The target is the reverse transcriptase domain, reverse transcriptase zinc-binding domain protein of Artemisia annua, possibly just one domain of it. The site is a largely helical surface with an adjoining loop, where tryptophans and aliphatic side chains mix with charged ones.

Target sequence: MPANVSKLKWVGWTPLKCNIMVWRADLNRLPTRVELVKRGIQLDNELCPLCDADQETSTHLFTGCLFTSEIWSRVGAWCRLSPVFAFDISDLLMLADNQTKTKKEIQALRGIIYTAMWSIWNERNDSLQQQVPKSD

Starting minibinder, 83 residues: DKEARKLYDKKMKEAIEKDAKGEFNEDENYDVPMSDLQQEIFNAAMKFISLIMESIKKGGGGEMSPEARALLDKIFELVAKLD

Predicted starting complex, target first:
Amino acid sequence: MPANVSKLKWVGWTPLKCNIMVWRADLNRLPTRVELVKRGIQLDNELCPLCDADQETSTHLFTGCLFTSEIWSRVGAWCRLSPVFAFDISDLLMLADNQTKTKKEIQALRGIIYTAMWSIWNERNDSLQQQVPKSD
Amino acid sequence: DKEARKLYDKKMKEAIEKDAKGEFNEDENYDVPMSDLQQEIFNAAMKFISLIMESIKKGGGGEMSPEARALLDKIFELVAKLD
């Protein structure tokens, strides 16, 4: 099935780069450490830079990581969502649509979810910038 | 407005097409101007998520601060004003 815009619901009040990042995460096209190694990039390890406990796949980074799973727990509790269990990125993308709320409320929730994913990706990138290279 | 939405849709389709061809470059400028209202909503959402992240890093008990509550209320209020 082709990856196209008809599958992803855009959030007009998040930056275009944020919507693109969410879309690429859904397609497993973000340059996570596992994906970089698959492309032949030599890395010291493939570990998630946020938890250092598991391989950094997109699914781990956005759903399975201890840090990010706690983010979703807080988002669910603070936004009074139904219990949040996310096994993959598509669960996150459907989370707002599964709520019994008005269209405007769903639009707000979707944008909060996209903003959280954007913040996770930025935190991950910031973590890598702060690491000292071990090649010496 | 409607012209900004058209530009947004155009640039998003271009990015998707380039990604499908393996030509996507994150360094290219894909920014589209957001209205003041859209920017205010996004800024509130970014701050709201940062408060969650700070709470987790400090080992907090998970209670919502008054500041986080105000930001969440602001997001929902302002999104309701979008057409």

All structures and outcomes here are predictions from a model, unverified by experiment.

Binder helix 1 and the following loop cover target L16, I20 and W23. Helix 2 runs from target W13 across T115 to F67 and W78, and helix 3 lies over A108 and I112. Each candidate is made from, and compared with, the best design so far, called the parent.

Candidate 1 is Y8L/I16L, in helix 1. Binder Y8 touches target W10 and L16 and hydrogen bonds to N19 and the V11 backbone, while binder I16 meets target V5 and W23. Engagement with the target likely remains steady, and the parent stays. The leucine at 16 keeps both partners, but L8 retains only target W10, suggesting the tyrosine's hydrogen bonds add little.

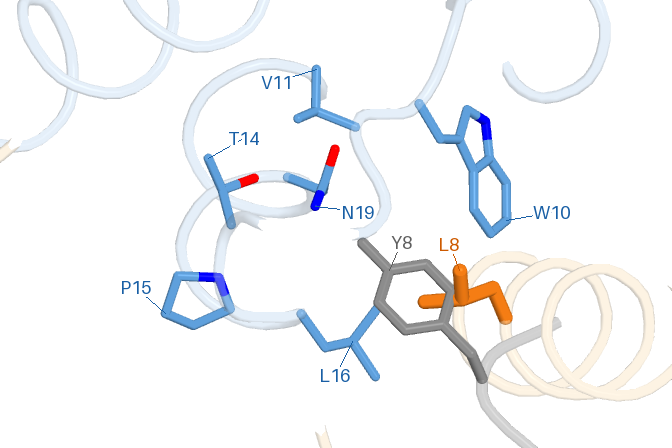
Y8L near target W10, V11, L16 and N19, with the old side chain gray, the new one orange and target residues blue. Each close-up shows one of several predicted models, with close polar atoms joined by dashes; some don't hold up in repeat predictions, and the text doesn't count them.

Candidate 2 is D31S/Q38K. Binder loop residue D31 grazes target K17, and Q38 in helix 2 touches target W13 and hydrogen bonds to the G12 backbone. As modeled, the pair appears to leave binding unaffected, and it is not kept. K38 rests against G12 and W13 without the hydrogen bond, so a long side chain lying there may suffice.

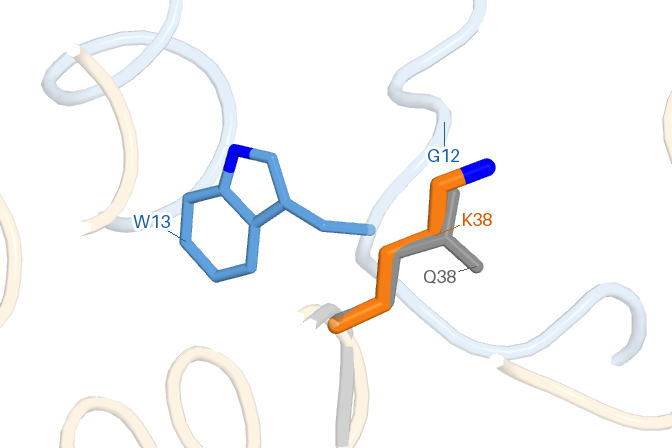
Q38K beside target G12 and W13.

Candidate 3 is Y30W/K57R. Binder Y30, in the first loop, covers target L16 and I20, while K57 in helix 2 touches target F67 and forms a salt bridge with E123. The predicted verdict is stabilizing for binding, making this the new parent. W30 contacts only I20, R57 keeps both of lysine's interactions, and binder M53 shifts from target E123 to I120. The broader indole may suit the hydrophobic I20, though neither substitution is tested alone.

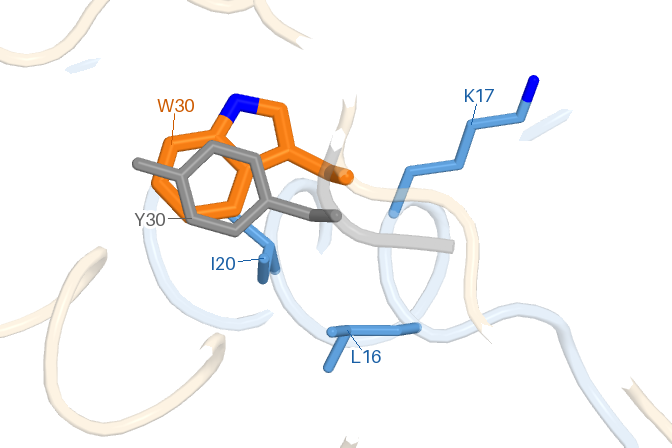
Y30W with target L16, K17 and I20.

Candidate 4 is D19Q/L72I. Binder D19 in helix 1 lies against target W23 and R29, with salt bridges to R24 and R29; L72 in helix 3 touches target C79. Computationally, it binds comparably to the parent, which stays. Q19 keeps the packing and hydrogen bonds to R24, and I72 moves to target W78. These arginines may be content with a neutral polar partner.

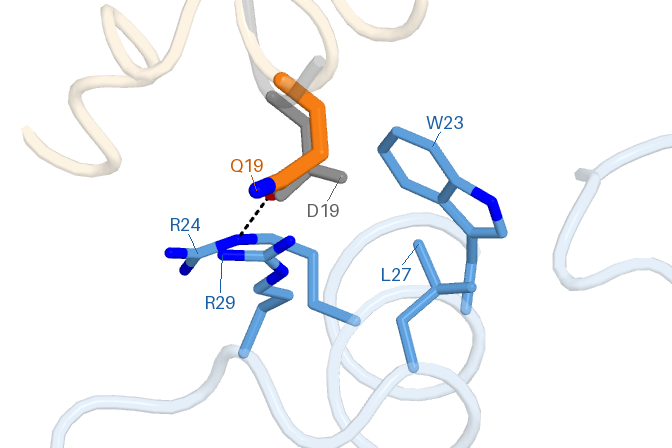
D19Q among target W23, R24, L27 and R29.

Candidate 5 is F24V/F42Y. Binder loop residue F24 covers target I20 and R24, and F42 in helix 2 sits against target T14 and P15. In silico, affinity declines relative to the parent, so both are dropped. Y42 adds contact with target W13 and W118, including a hydrogen bond to the latter, but V24 loses I20 and hardly reaches R24. Valine may be too short for that patch, although a cost of burying the tyrosine hydroxyl cannot be excluded.

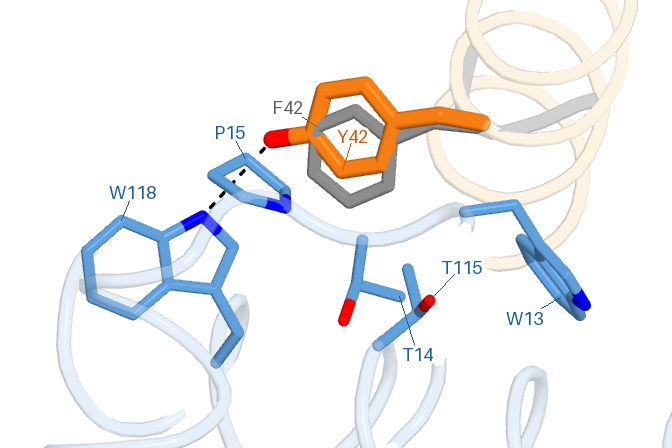
F42Y with target W13, T14, P15 and W118.

Candidate 6 is E63F/L72K. Binder E63, in the second loop, only brushes target W78, and binder L72 contacts target C79. After these substitutions, the binder is expected to bind as strongly as before, and the parent stands. F63 stays peripheral, while K72 still meets C79, presumably through the hydrocarbon part of its chain.

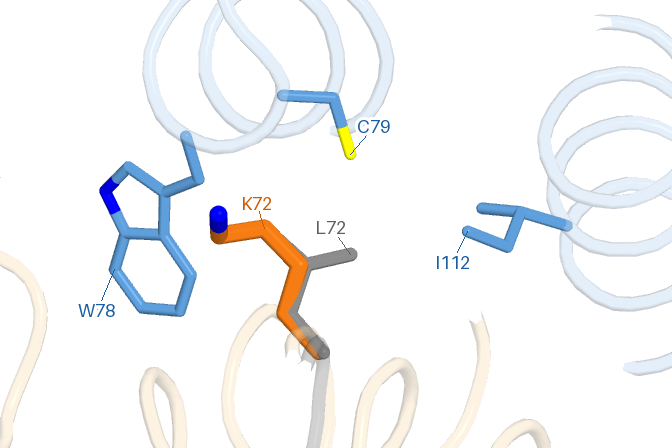
L72K near target W78, C79 and I112.

Candidate 7 is F76M/A80V, in helix 3. F76 nestles against target E105, A108 and L109, and A80 scarcely reaches target K104. Engagement likely holds steady, so neither is kept. M76 has the same partners and V80 now contacts K104, suggesting that a flexible hydrophobic chain can replace the ring at 76.

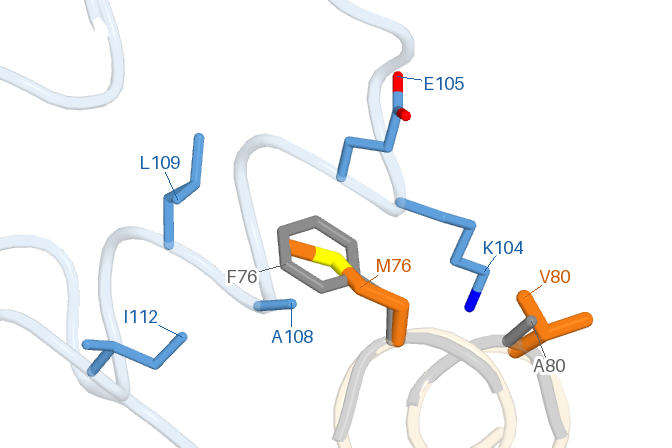
F76M/A80V with target K104, E105, A108 and L109.

Candidate 8 is R57K/G62P. Binder R57 touches target F67 and pairs with E123, while the backbone of loop residue G62 hydrogen bonds to target W78. Modeled binding appears unaffected, and the parent remains. K57 and P62 preserve these interactions, probably because either base can pair with glutamate and proline retains a backbone carbonyl.

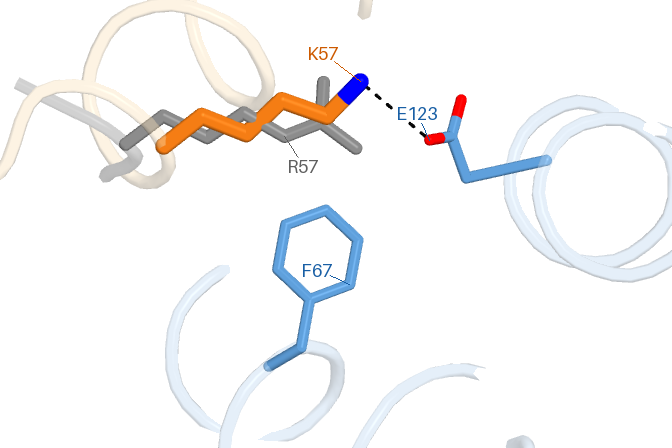
R57K beside target F67 and E123.

Candidate 9 is R57A/M64F. It changes the same partner of target F67 and E123, along with a loop methionine resting on target W78. The computed verdict is neutral for binding, and neither is carried forward. A57 has no lasting contact and F64 only skims W78, so the salt bridge seems dispensable, perhaps because water competes for both charges.

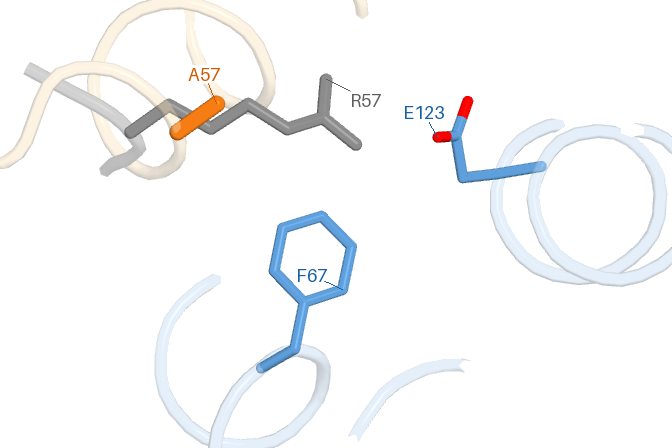
R57A with target F67 and E123.

Candidate 10 is R57K/I75V. Binder R57 again starts against target F67 and E123, and I75 in helix 3 touches target W13 and I112. Computed binding is comparable to that of the parent, which is retained. Both replacements keep their partners, and valine is apparently large enough for this hydrophobic spot.

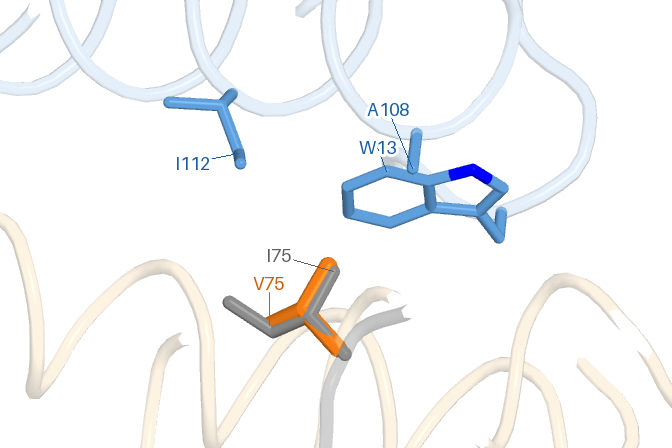
I75V among target W13, A108 and I112.

Candidate 11 is E63Q/L72R. In the parent, E63 is at the fringe of target W78 and L72 leans on target C79. In silico, affinity is on par with the parent, so nothing changes. Q63 remains marginal, while R72 hydrogen bonds to the W78 backbone but approaches target R80. The new bond and the charge repulsion may cancel.

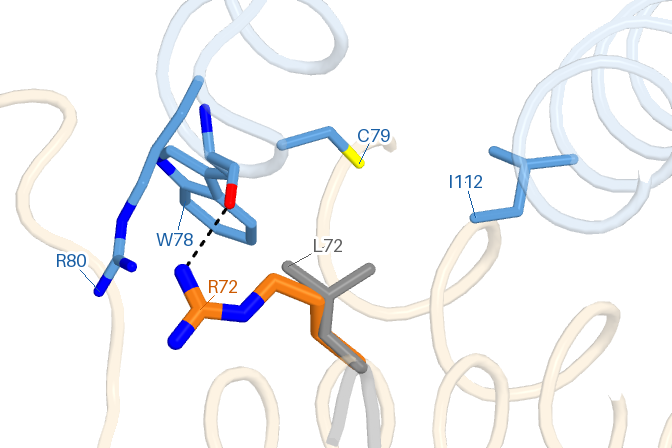
L72R near target W78, C79 and R80.

Candidate 12 is A15E/A45R. Binder A15 in helix 1 faces target I20, and A45 in helix 2 fits against target W13 and T115. With this pair, the binder is predicted to bind more weakly, and it is discarded. E15 gains a salt bridge to target R24, and R45 hydrogen bonds to target T14 and the W13 backbone. However, binder F24, V32 and Q38 lose their respective interactions with target I20, L16 and G12. Long, charged side chains in tight spaces may displace their neighbors.

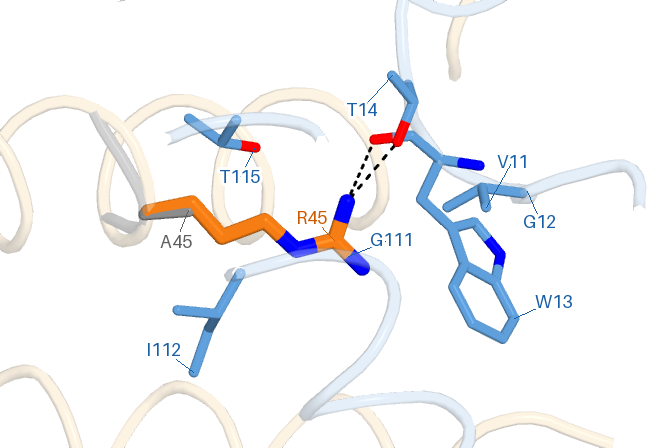
A45R with target W13, T14, G111 and T115.

Candidate 13 is Y8R/M34K. In this parent Y8 touches target L16, and loop residue M34 spans target W13, T14 and P15. Engagement likely stays level, and the parent is kept. R8 reaches target W10 as well as L16, whereas K34 pulls back to glancing contact. Either the changes offset each other or the methionine contributes little.

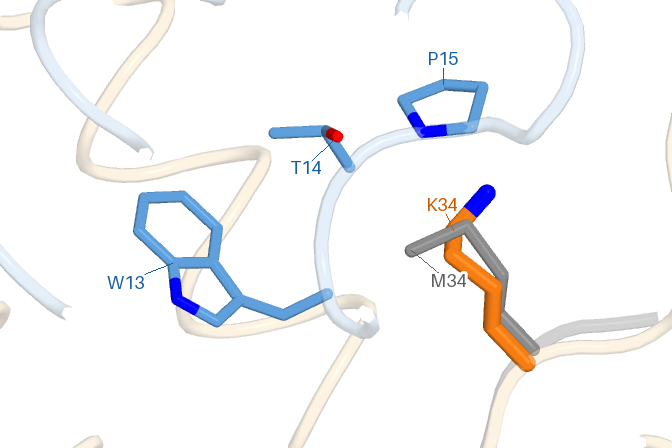
M34K alongside target W13, T14 and P15.

Candidate 14 is L51M/D83Y. Binder L51 in helix 2 and the terminal D83 have only faint contact with target W78 and K104, respectively. In the model, binding appears unchanged, so the pair is set aside. M51 makes no persistent contact. Y83 lies against target K104 and Q107, but binder L82 loses its backbone hydrogen bond to K104, possibly an even trade.

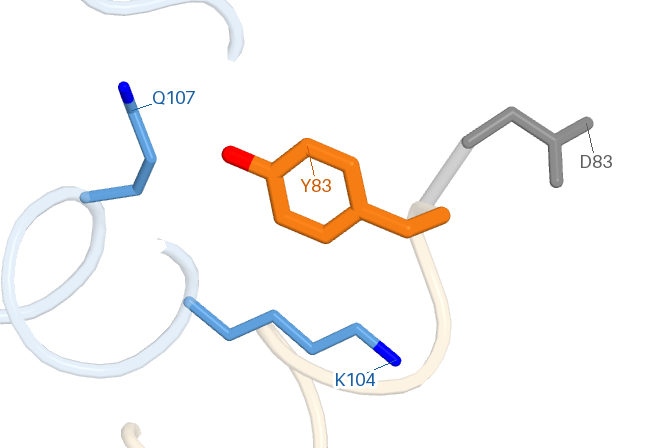
D83Y beside target K104 and Q107.

Candidate 15 is D19T/I49A. Binder D19 touches target W23 and forms salt bridges with R24 and R29, while I49 in helix 2 presses on target T115 and A116. The predicted verdict is stabilizing, and this becomes the parent. T19 stays against W23 and R29, hydrogen bonds to R24, and uses its backbone to bond to R29. A49 only grazes target A116 and S119, and binder E26 gains a hydrogen bond to target W121. Threonine may be cheaper to desolvate than aspartate, or alanine may let helix 2 settle better; the two effects cannot be separated.

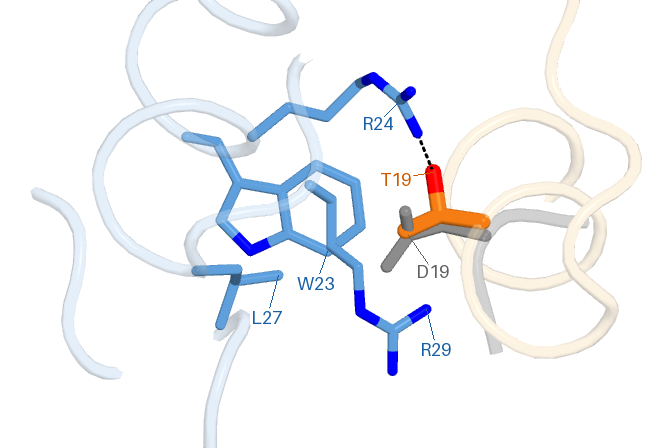
D19T among target W23, R24, L27 and R29.

Candidate 16 is A15P/D31S. Binder A15 contacts target I20, and in this parent D31 forms a salt bridge with target K17. Computationally, it binds less favorably than the parent and is dropped. P15 still meets I20, but S31 loses the salt bridge and merely brushes target L16. Since D31S was tolerated in an earlier parent, proline disturbing helix 1 is a plausible cause, though the lost charge pair may now matter too.

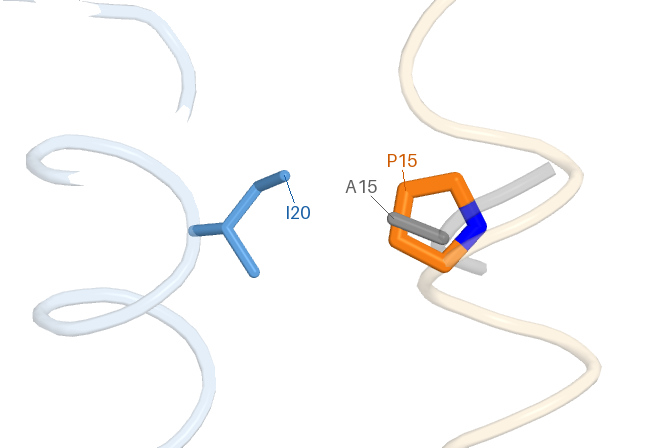
A15P next to target I20.

The best design overall is candidate 15, which carries D19T/Y30W/I49A/K57R. It is predicted to bind better than the start, with a confidently modeled interface.

Final sequence: DKEARKLYDKKMKEAIEKTAKGEFNEDENWDVPMSDLQQEIFNAAMKFASLIMESIRKGGGGEMSPEARALLDKIFELVAKLD

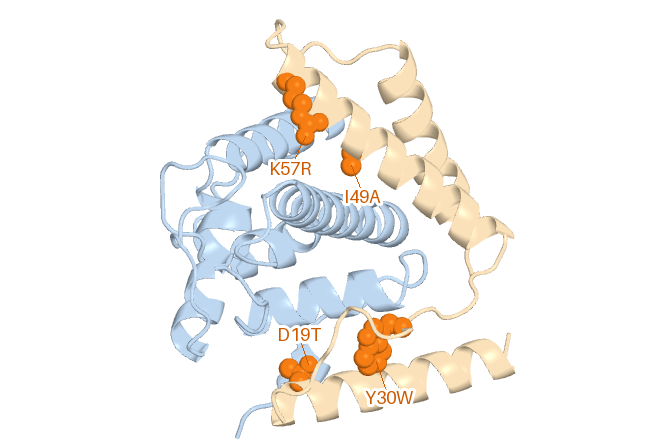
The final complex, with the target pale blue, the binder pale orange and side chains that differ from the start as orange spheres.

For this target, the predictions favor a broad hydrophobic face. Binder F48, I52, M53 and I56 cover the region around target F67, I71 and W78, while binder I41, A45, I75 and V79 surround target W13. Most of these were never varied, so their importance is inferred from contacts. Near target I20, the favored design has aromatics at binder positions 24 and 30. It also pairs threonine at 19, facing target R24 and R29, with alanine at 49. Positions 8, 57, 63 and 72 accept varied chemistry.

The predictions argue against long, charged residues at 15 and 45 together, a smaller residue at 24 combined with tyrosine at 42, and proline at 15 combined with loss of the acid at 31. They favor preserving snug packing and intact helices over adding hydrogen bonds or salt bridges at their expense.